# Designing a nanobody against a DUF7661 domain-containing protein

The target is a bacterial DUF7661 domain-containing protein.

Target sequence: MQKNLKFNAFGRIMLVERVQERWIVFWAGNEGKKRLAEDIILPSDLHEDEIAKFLTDILHEEATPERDEVVRI

Starting nanobody, numbered sequentially along the chain: QVQLVESGGGLVQTGDSLRLSCAASGRIFPYFPSGWFRQAPGKERELVAAISRTGDKTYYADFAKGRFTISRDNAKNMLYLRMSSLKPEDTAVYYCAAFDDFEARPRLGEANYWGQGTQVTVSS

Folding the sequences together gives this model.
């Protein structure tokens, strides 16, 4: 069973999928295309409600006063 | 995005105690399980001990049980290994590591982040 989560990361869209008890992270592209975010590793025991905060922490240098956190959408 | 730096190694005598420290960088270290591995000359790297991200679960290799204690301080981004009753066979380079799965990765000998290692030498 595959679970697909979507996040707004400071204006960019990230997709997070649950595959074989691991979290796999992608950057969304046009027309349903996606690219693996190879430098982002999520611990396997992270609950889906913790992912937005994790992504905010790993991407904290992308934050602006207008967008200061990654948000699930 | 985790950098790990070990310290505390050195030359000690049989029966001595030693505390290894691992300083982690980055905001995400507290989300990861972590552990210690060691590698003696001519041998494969082996797990010494592992600890869950919150510290509520630990694992020890048979040779470490009763002698070594792993702990972590997430507020300070630190991982520790207290070693007591050291023996010459404990001589090795000790590596701090962080991995994405507490149950699987330490047993596979794999980690996502590695330190550069600190030498522990135990003389007879």
């Amino acid at each position: 069973m595959q679970k697909n989560l979507k996040f707004n990361a400071f204006g960019r869209i990230m997709l997070v999928e649950r595959v074989q008890e691991r979290w796999i992270v992608f950057w969304a592209g046009n027309e349903g295309k996606k690219r693996l975010a190879e430098d982002i590793i999520l611990p396997s025991d992270l609950h889906e409600d913790e992912i937005a905060k994790f992504l905010t922490d790993i991407l904290h240098e992308e934050a602006t006063p207008e967008r200061d956190e990654v948000v699930r959408i | 995005q985790v950098q790990l730096v070990e310290s505390g190694g050195g030359l000690v005598q049989t029966g001595d105690s030693l505390r290894l420290s691992c300083a982690a960088s980055g905001r995400i270290f507290p989300y990861f399980p972590s552990g210690w591995f060691r590698q003696a000359p001519g041998k494969e790297r082996e797990l010494v001990a592992a600890i869950s991200r919150t510290g509520d679960k630990t694992y020890y290799a048979d040779f470490a049980k009763g002698r070594f204690t792993i702990s972590r301080d997430n507020a300070k981004n630190m991982l520790y290994l207290r070693m007591s009753s050291l023996k010459p066979e404990d001589t090795a380079v000790y590596y701090c590591a962080a991995f994405d799965d507490f149950e699987a990765r330490p047993r596979l000998g794999e980690a996502n982040y590695w330190g550069q290692g600190t030498q522990v030498t135990v003389s007879s």

All structures and changes in binding here are computed predictions, not measurements.

## Y31W, F32L, R53H

Problem. In the binder's CDR1, Y31 touches target L46 and F54 and hydrogen-bonds to K53 and D57, while F32 rests on target I41, P43 and F54. In CDR2, R53 forms salt bridges with target D45 and E50. How do Y31W, F32L and R53H fare together?

Solution. Predicted affinity is far lower, so the starting design remains the incumbent. No reliable binding pose emerges. Tryptophan lacks the tyrosine hydroxyl and histidine is mostly uncharged, so lost polar contacts may contribute.

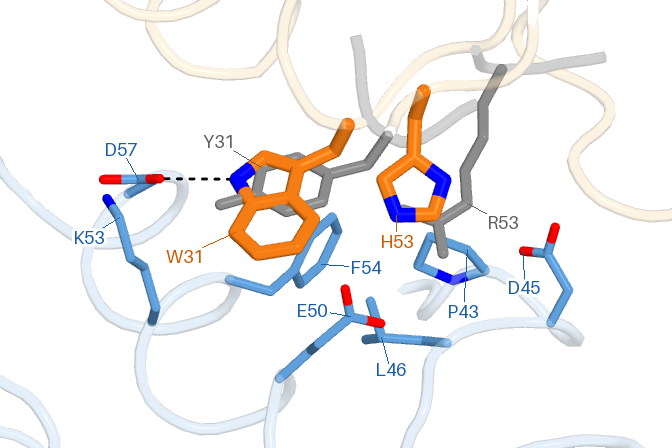
Y31W and R53H, with old side chains gray, new ones orange, and target residues including D45, E50 and D57 blue. Dashes in these pictures mark polar contacts in a single prediction; the text goes by what most predictions agree on, which may be fewer bonds.

## I28R, D101H, Y113S

Problem. CDR1's I28 sits against target helix residues F54, D57 and I58. In CDR3, D101 hydrogen-bonds to target S44, and Y113 grazes target I41. What follows from I28R, D101H and Y113S?

Solution. The design scores far below the incumbent and cannot be placed confidently. A long, charged arginine may fit poorly against the nonpolar target F54 and I58, though it is not tested alone.

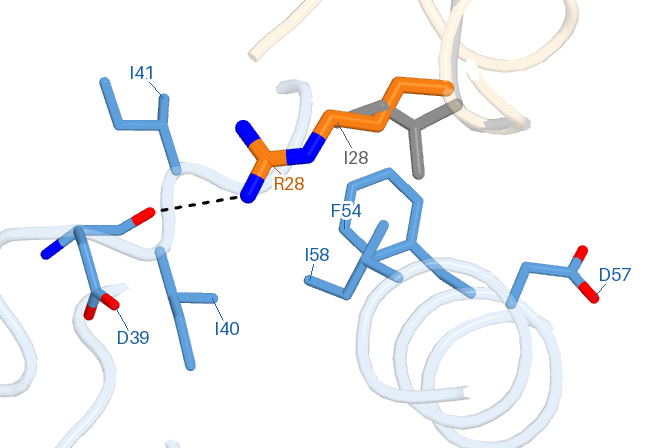
I28R with target F54, D57 and I58.

## I28T, R53Y, N112Y

Problem. Binder I28 lies on the target helix, R53 pairs with target D45 and E50, and CDR3's N112 touches target I41. What do I28T, R53Y and N112Y do?

Solution. The design comes out ahead in the prediction and becomes the incumbent. T28 keeps the helix contacts. Y53 lies against target D45, L46 and E50, hydrogen-bonding to E50, while Y112 touches target I41 and hydrogen-bonds to R22. Elsewhere, binder P33 gains contact with target D45, and Y31 and D101 lose their hydrogen bonds to target K53 and S44, respectively. Tyrosine's broad ring and polar tip may outweigh the lost salt bridges, but the credit belongs to the whole set.

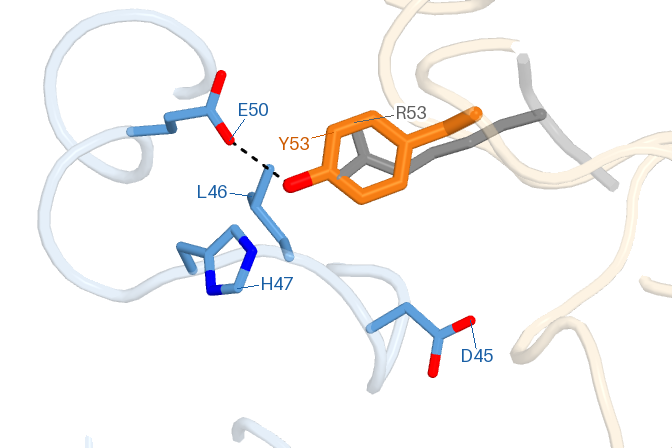
R53Y with target D45, L46, H47 and E50.

## Y31W, F99I, D100N

Problem. Binder Y31 contacts target L46, K53, F54 and D57. In CDR3, F99 brushes target P43, while D100 forms a salt bridge with target R22 and hydrogen-bonds to S44. Where do Y31W, F99I and D100N leave the design?

Solution. It falls far behind in the prediction, with no dependable pose. Plausible costs are the loss of D100's charge and of Y31's hydrogen bond to target D57.

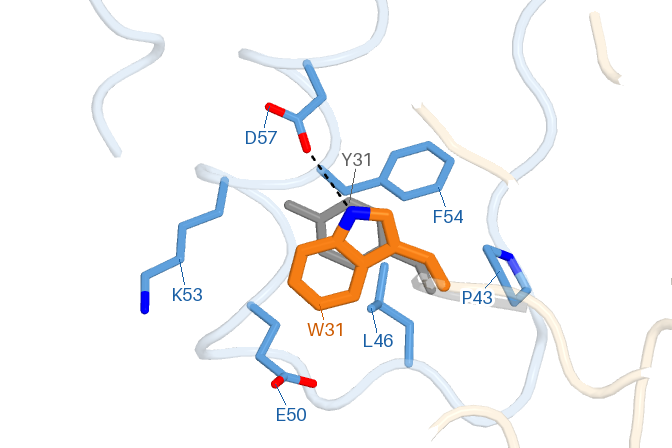
Y31W with target L46, K53, F54 and D57.

## R27Y, Y112A, Y113P

Problem. CDR1's R27 touches target H60 and forms a salt bridge with D57. Binder Y112 meets target R22 and I41, and Y113 skims I41. How do R27Y, Y112A and Y113P compare?

Solution. Predicted affinity is much lower, and the pose is uncertain. Removing a charge pair and a packing ring could each hurt, and proline may distort the base of CDR3.

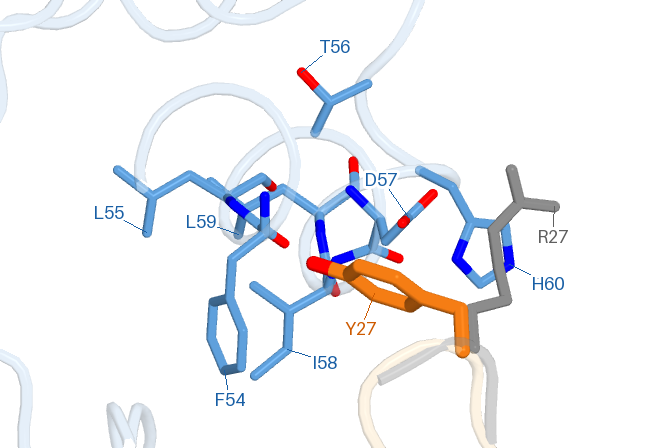
R27Y laid onto the earlier pose, with target D57 and H60.

## D101S, R105L, L108S

Problem. In CDR3, D101 lies near target D45, R105 lies near target R22, and L108 has no lasting contact. What is the effect of D101S, R105L and L108S?

Solution. This design scores above the incumbent and replaces it. S101 hydrogen-bonds to target D45, while L105 and S108 make no steady contact. Binder R27 loses its salt bridge to target D57. The likely benefit is relief from repulsion, since both D101 and R105 face charges of their own sign, although no replacement is isolated.

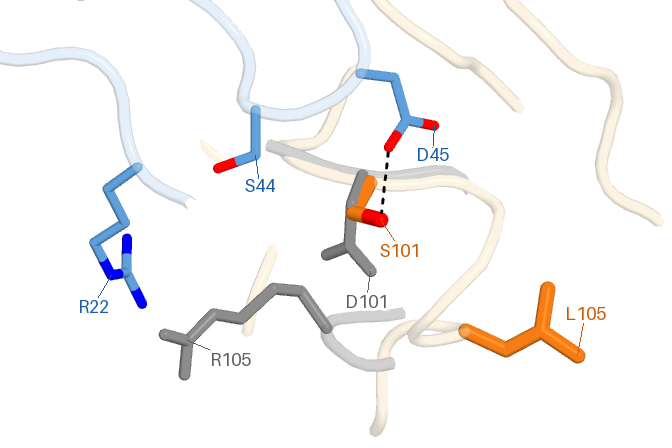
D101S and R105L with target R22, S44 and D45.

## P33R

Problem. CDR1's P33 rests against target D45. What happens with P33R alone?

Solution. The design comes out far behind in the prediction and has no convincing pose. Arginine might seem a natural partner for aspartate, but the site may lack room for it, or the loop may need proline's rigidity.

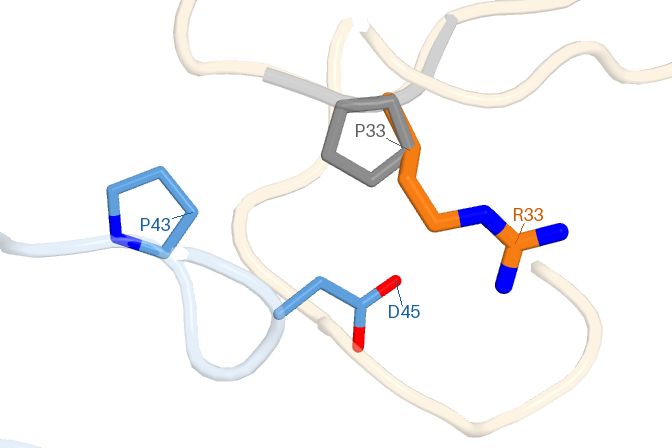
P33R laid onto the earlier pose, with target P43 and D45.

## F32D, P33R, Y53R

Problem. Binder F32 touches target P43 and F54, and P33 touches target D45. Binder Y53 covers target D45 and L46 and hydrogen-bonds to E50 and the H47 backbone. How do F32D, P33R and Y53R fare?

Solution. They score far below the incumbent, leaving the pose unresolved. P33R causes a large drop by itself, so this says little about the other replacements.

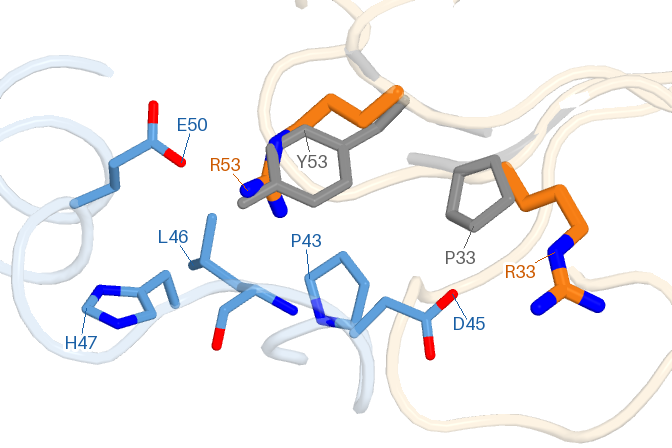
Y53R and P33R laid onto the earlier pose, with target D45, H47 and E50.

## F32W, D100G, F102E

Problem. Binder F32 meets target P43 and F54, and D100 engages target R22 and S44. The backbone of CDR3's F102 hydrogen-bonds to target D45. What comes of F32W, D100G and F102E?

Solution. Predicted affinity is far lower, with no trustworthy pose. Glycine cannot form the salt bridge and may loosen CDR3, while glutamate could repel target D45.

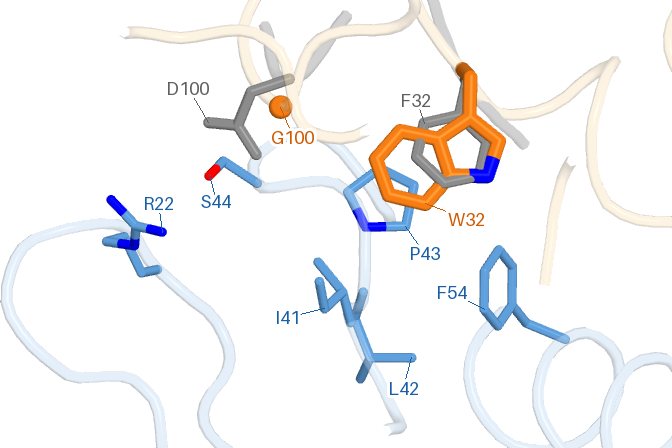
D100G and F32W with target R22, P43, S44 and F54.

## Y31V

Problem. Binder Y31 nestles against target L46, K53 and F54 and hydrogen-bonds to D57. What does Y31V do?

Solution. This single replacement puts the design far behind in the prediction, without a settled pose. Valine is probably too short to span the patch, and it has no hydroxyl to offer target D57.

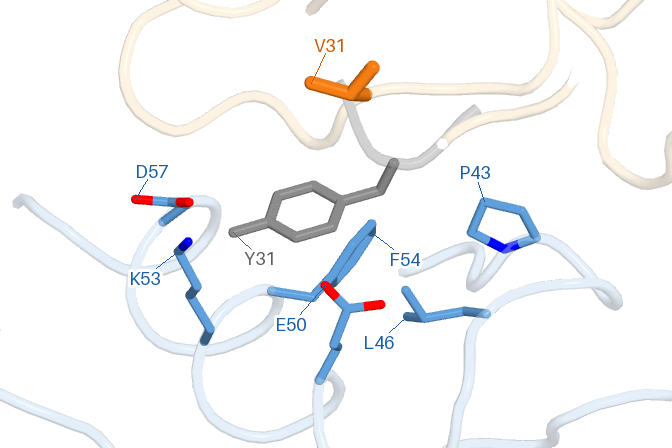
Y31V laid onto the earlier pose, with target L46, K53, F54 and D57.

## R27Y, E103N, Y112V

Problem. Binder R27 now touches target D57 and hydrogen-bonds to H60. In CDR3, E103 grazes target D45, and Y112 lies on target I41. How do R27Y, E103N and Y112V perform?

Solution. The design scores far below the incumbent. Y27 still touches target D57 and H60 but lacks the hydrogen bond, V112 only brushes target I41, and N103 remains marginal. The lost bond and thinner packing are the likely costs.

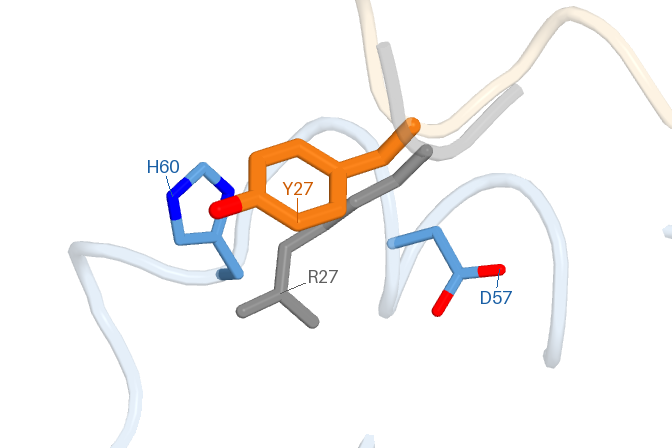
R27Y with target D57 and H60.

## Y53L, D100S, E103S

Problem. Binder Y53 hydrogen-bonds to target H47 and E50, D100 holds target R22 and S44, and E103 skims target D45. What results from Y53L, D100S and E103S?

Solution. Predicted affinity is much lower, and no clear pose is found. Leucine's side chain cannot hydrogen-bond and serine has no charge, so CDR2 and CDR3 may both lose their grip.

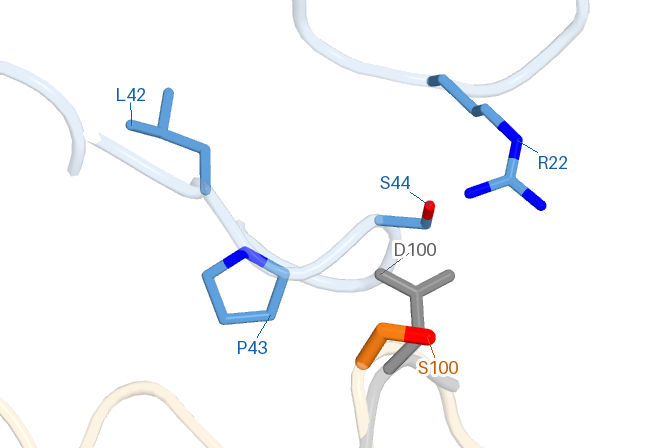
D100S laid onto the earlier pose, with target R22 and S44.

## F32L, Y53P, D100L

Problem. Binder F32 contacts target P43 and F54, Y53 contacts target D45, L46, H47 and E50, and D100 contacts target R22 and S44. Where do F32L, Y53P and D100L land?

Solution. They land far behind in the prediction, with the placement in doubt. Losing aromatic surface and a charge pair together probably removes too much of the interface.

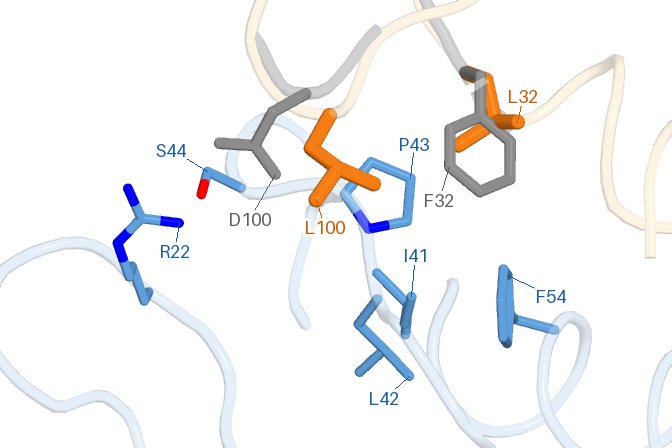
D100L and F32L laid onto the earlier pose, with target R22, P43, S44 and F54.

## F99A

Problem. In the incumbent, CDR3's F99 has no persistent target contact. What does F99A change?

Solution. Predicted affinity is higher, making this the new incumbent. A99 only grazes target P43, and binder S101 loses its hydrogen bond to target D45. The contacts do not explain the gain.

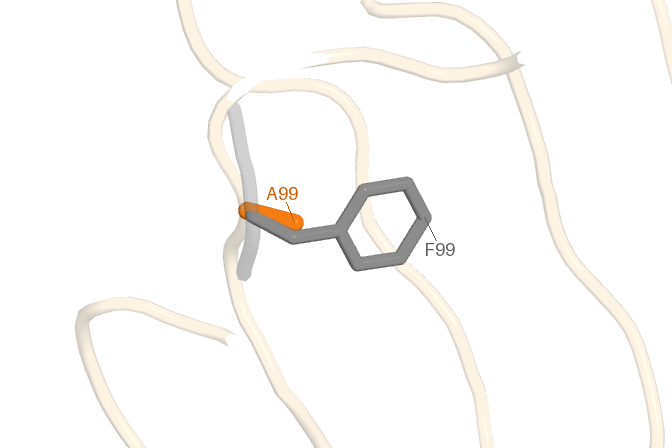
F99A, with no target residue close enough to draw.

## R27N, F32L, Y112V

Problem. Binder R27 reaches target D57 and H60, F32 rests on target P43 and F54, and Y112 covers target I41. What follows from R27N, F32L and Y112V?

Solution. The design scores far below the incumbent. N27 hydrogen-bonds to the target D57 backbone but misses H60, L32 keeps only target P43, and V112 has no steady contact. Binder T28 and Y31 also lose packing on target I58 and D57, respectively, though Y53 gains some on target H47. The shorter side chains appear to leave the helix less well covered.

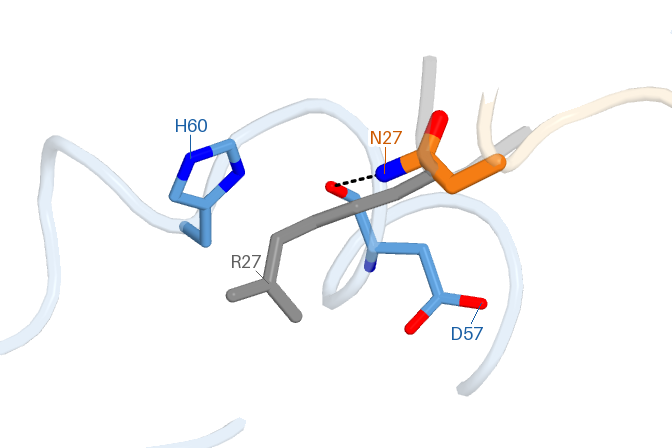
R27N with target D57 and H60.

## R27S, F32V, P33F

Problem. Within CDR1, R27 meets target D57 and H60, F32 meets target P43 and F54, and P33 meets target D45. How do R27S, F32V and P33F fare?

Solution. They come out far behind in the prediction and yield no reliable pose. Shrinking R27 and F32 while enlarging P33 may spoil the loop's fit.

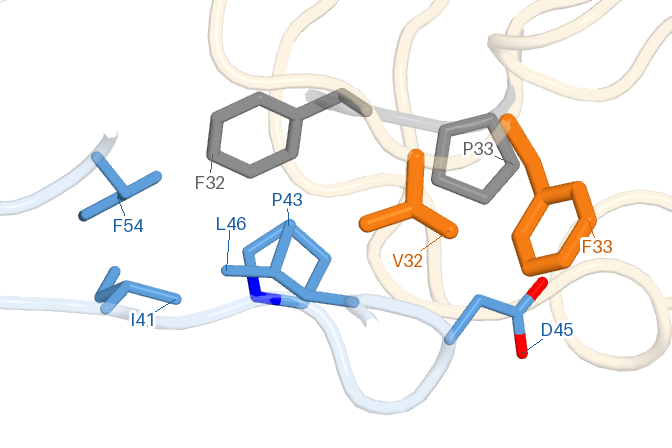
F32V and P33F laid onto the earlier pose, with target P43, D45 and F54.

## F32L, P33Y, Y53L

Problem. Binder F32 lies on target P43 and F54, while binder P33 and Y53 share target D45, with Y53 also bonding to target H47 and E50. What do F32L, P33Y and Y53L do?

Solution. Predicted affinity is far lower, and the pose is undetermined. Bulk at position 33 is again a suspect, as are the missing rings at 32 and 53, but their effects cannot be separated.

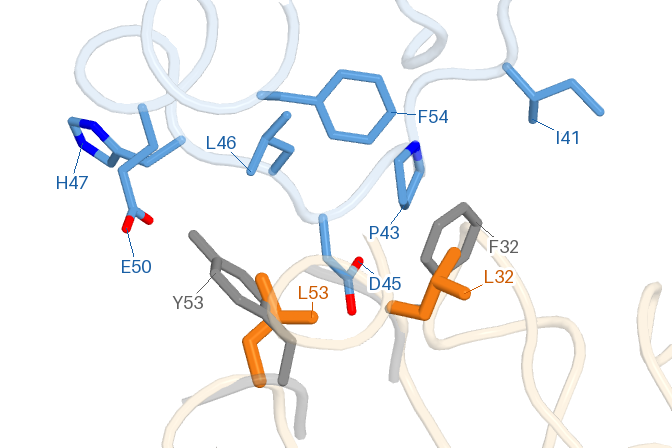
Y53L and F32L laid onto the earlier pose, with target P43, D45, E50 and F54.

## D100S

Problem. Binder D100 pairs with target R22 and hydrogen-bonds to S44 through both backbone and side chain. What does D100S do alone?

Solution. The design scores below the incumbent, though less severely than the earlier combinations that replace D100. S100 still hydrogen-bonds to target S44 and adds a backbone bond to D45, while binder R27 trades its bond to target H60 for a salt bridge with D57. These contacts apparently cannot make up for the lost salt bridge to target R22.

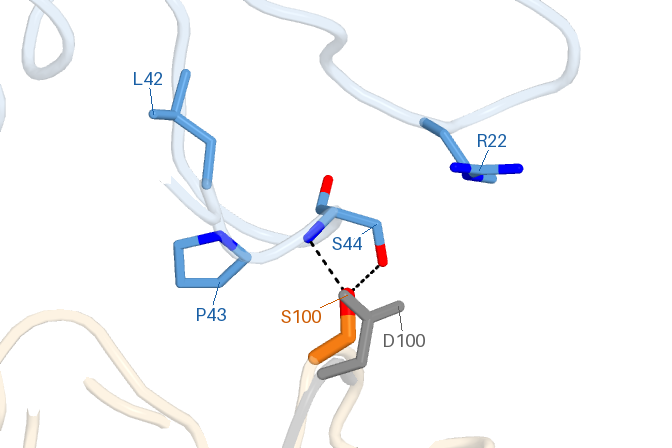
D100S with target R22, L42, P43 and S44.

## What this target wants from a binder

The best design carries I28T, R53Y, F99A, D101S, R105L, L108S and N112Y. Its predicted affinity is far higher than the starting design's, and its interface is modelled with moderate confidence.

Final sequence: QVQLVESGGGLVQTGDSLRLSCAASGRTFPYFPSGWFRQAPGKERELVAAISYTGDKTYYADFAKGRFTISRDNAKNMLYLRMSSLKPEDTAVYYCAAADSFEALPRSGEAYYWGQGTQVTVSS

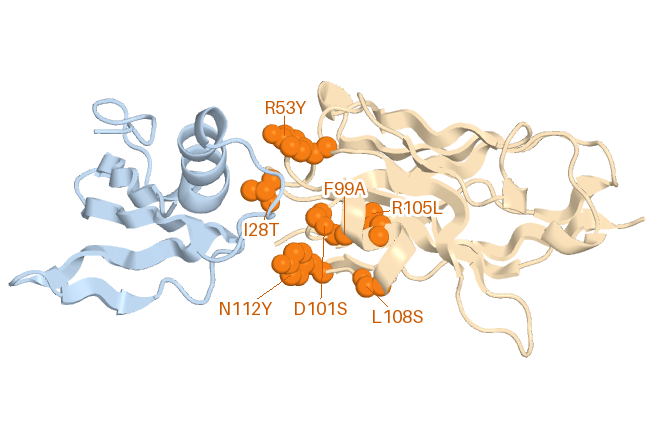
The final complex, with the target pale blue, the binder pale orange and side chains that differ from the start as orange spheres.

In CDR1, the predictions favor tyrosine at 31 against target L46, K53, F54 and D57, and compact proline at 33 beside target D45. In CDR3, they favor aspartate at 100 for target R22 and S44. Single replacements support each of these, as well as alanine over phenylalanine at 99.

Less directly, the combined replacements favor a long hydrogen-bond donor at binder position 27 to reach target H60, threonine at 28 and phenylalanine at 32 around target F54, tyrosine at 53 for target H47 and E50, and tyrosine at 112 over target I41.

The predictions argue against shrinking the contacting aromatic residues or adding bulk at 33, and probably against placing like charges near target R22 and D45.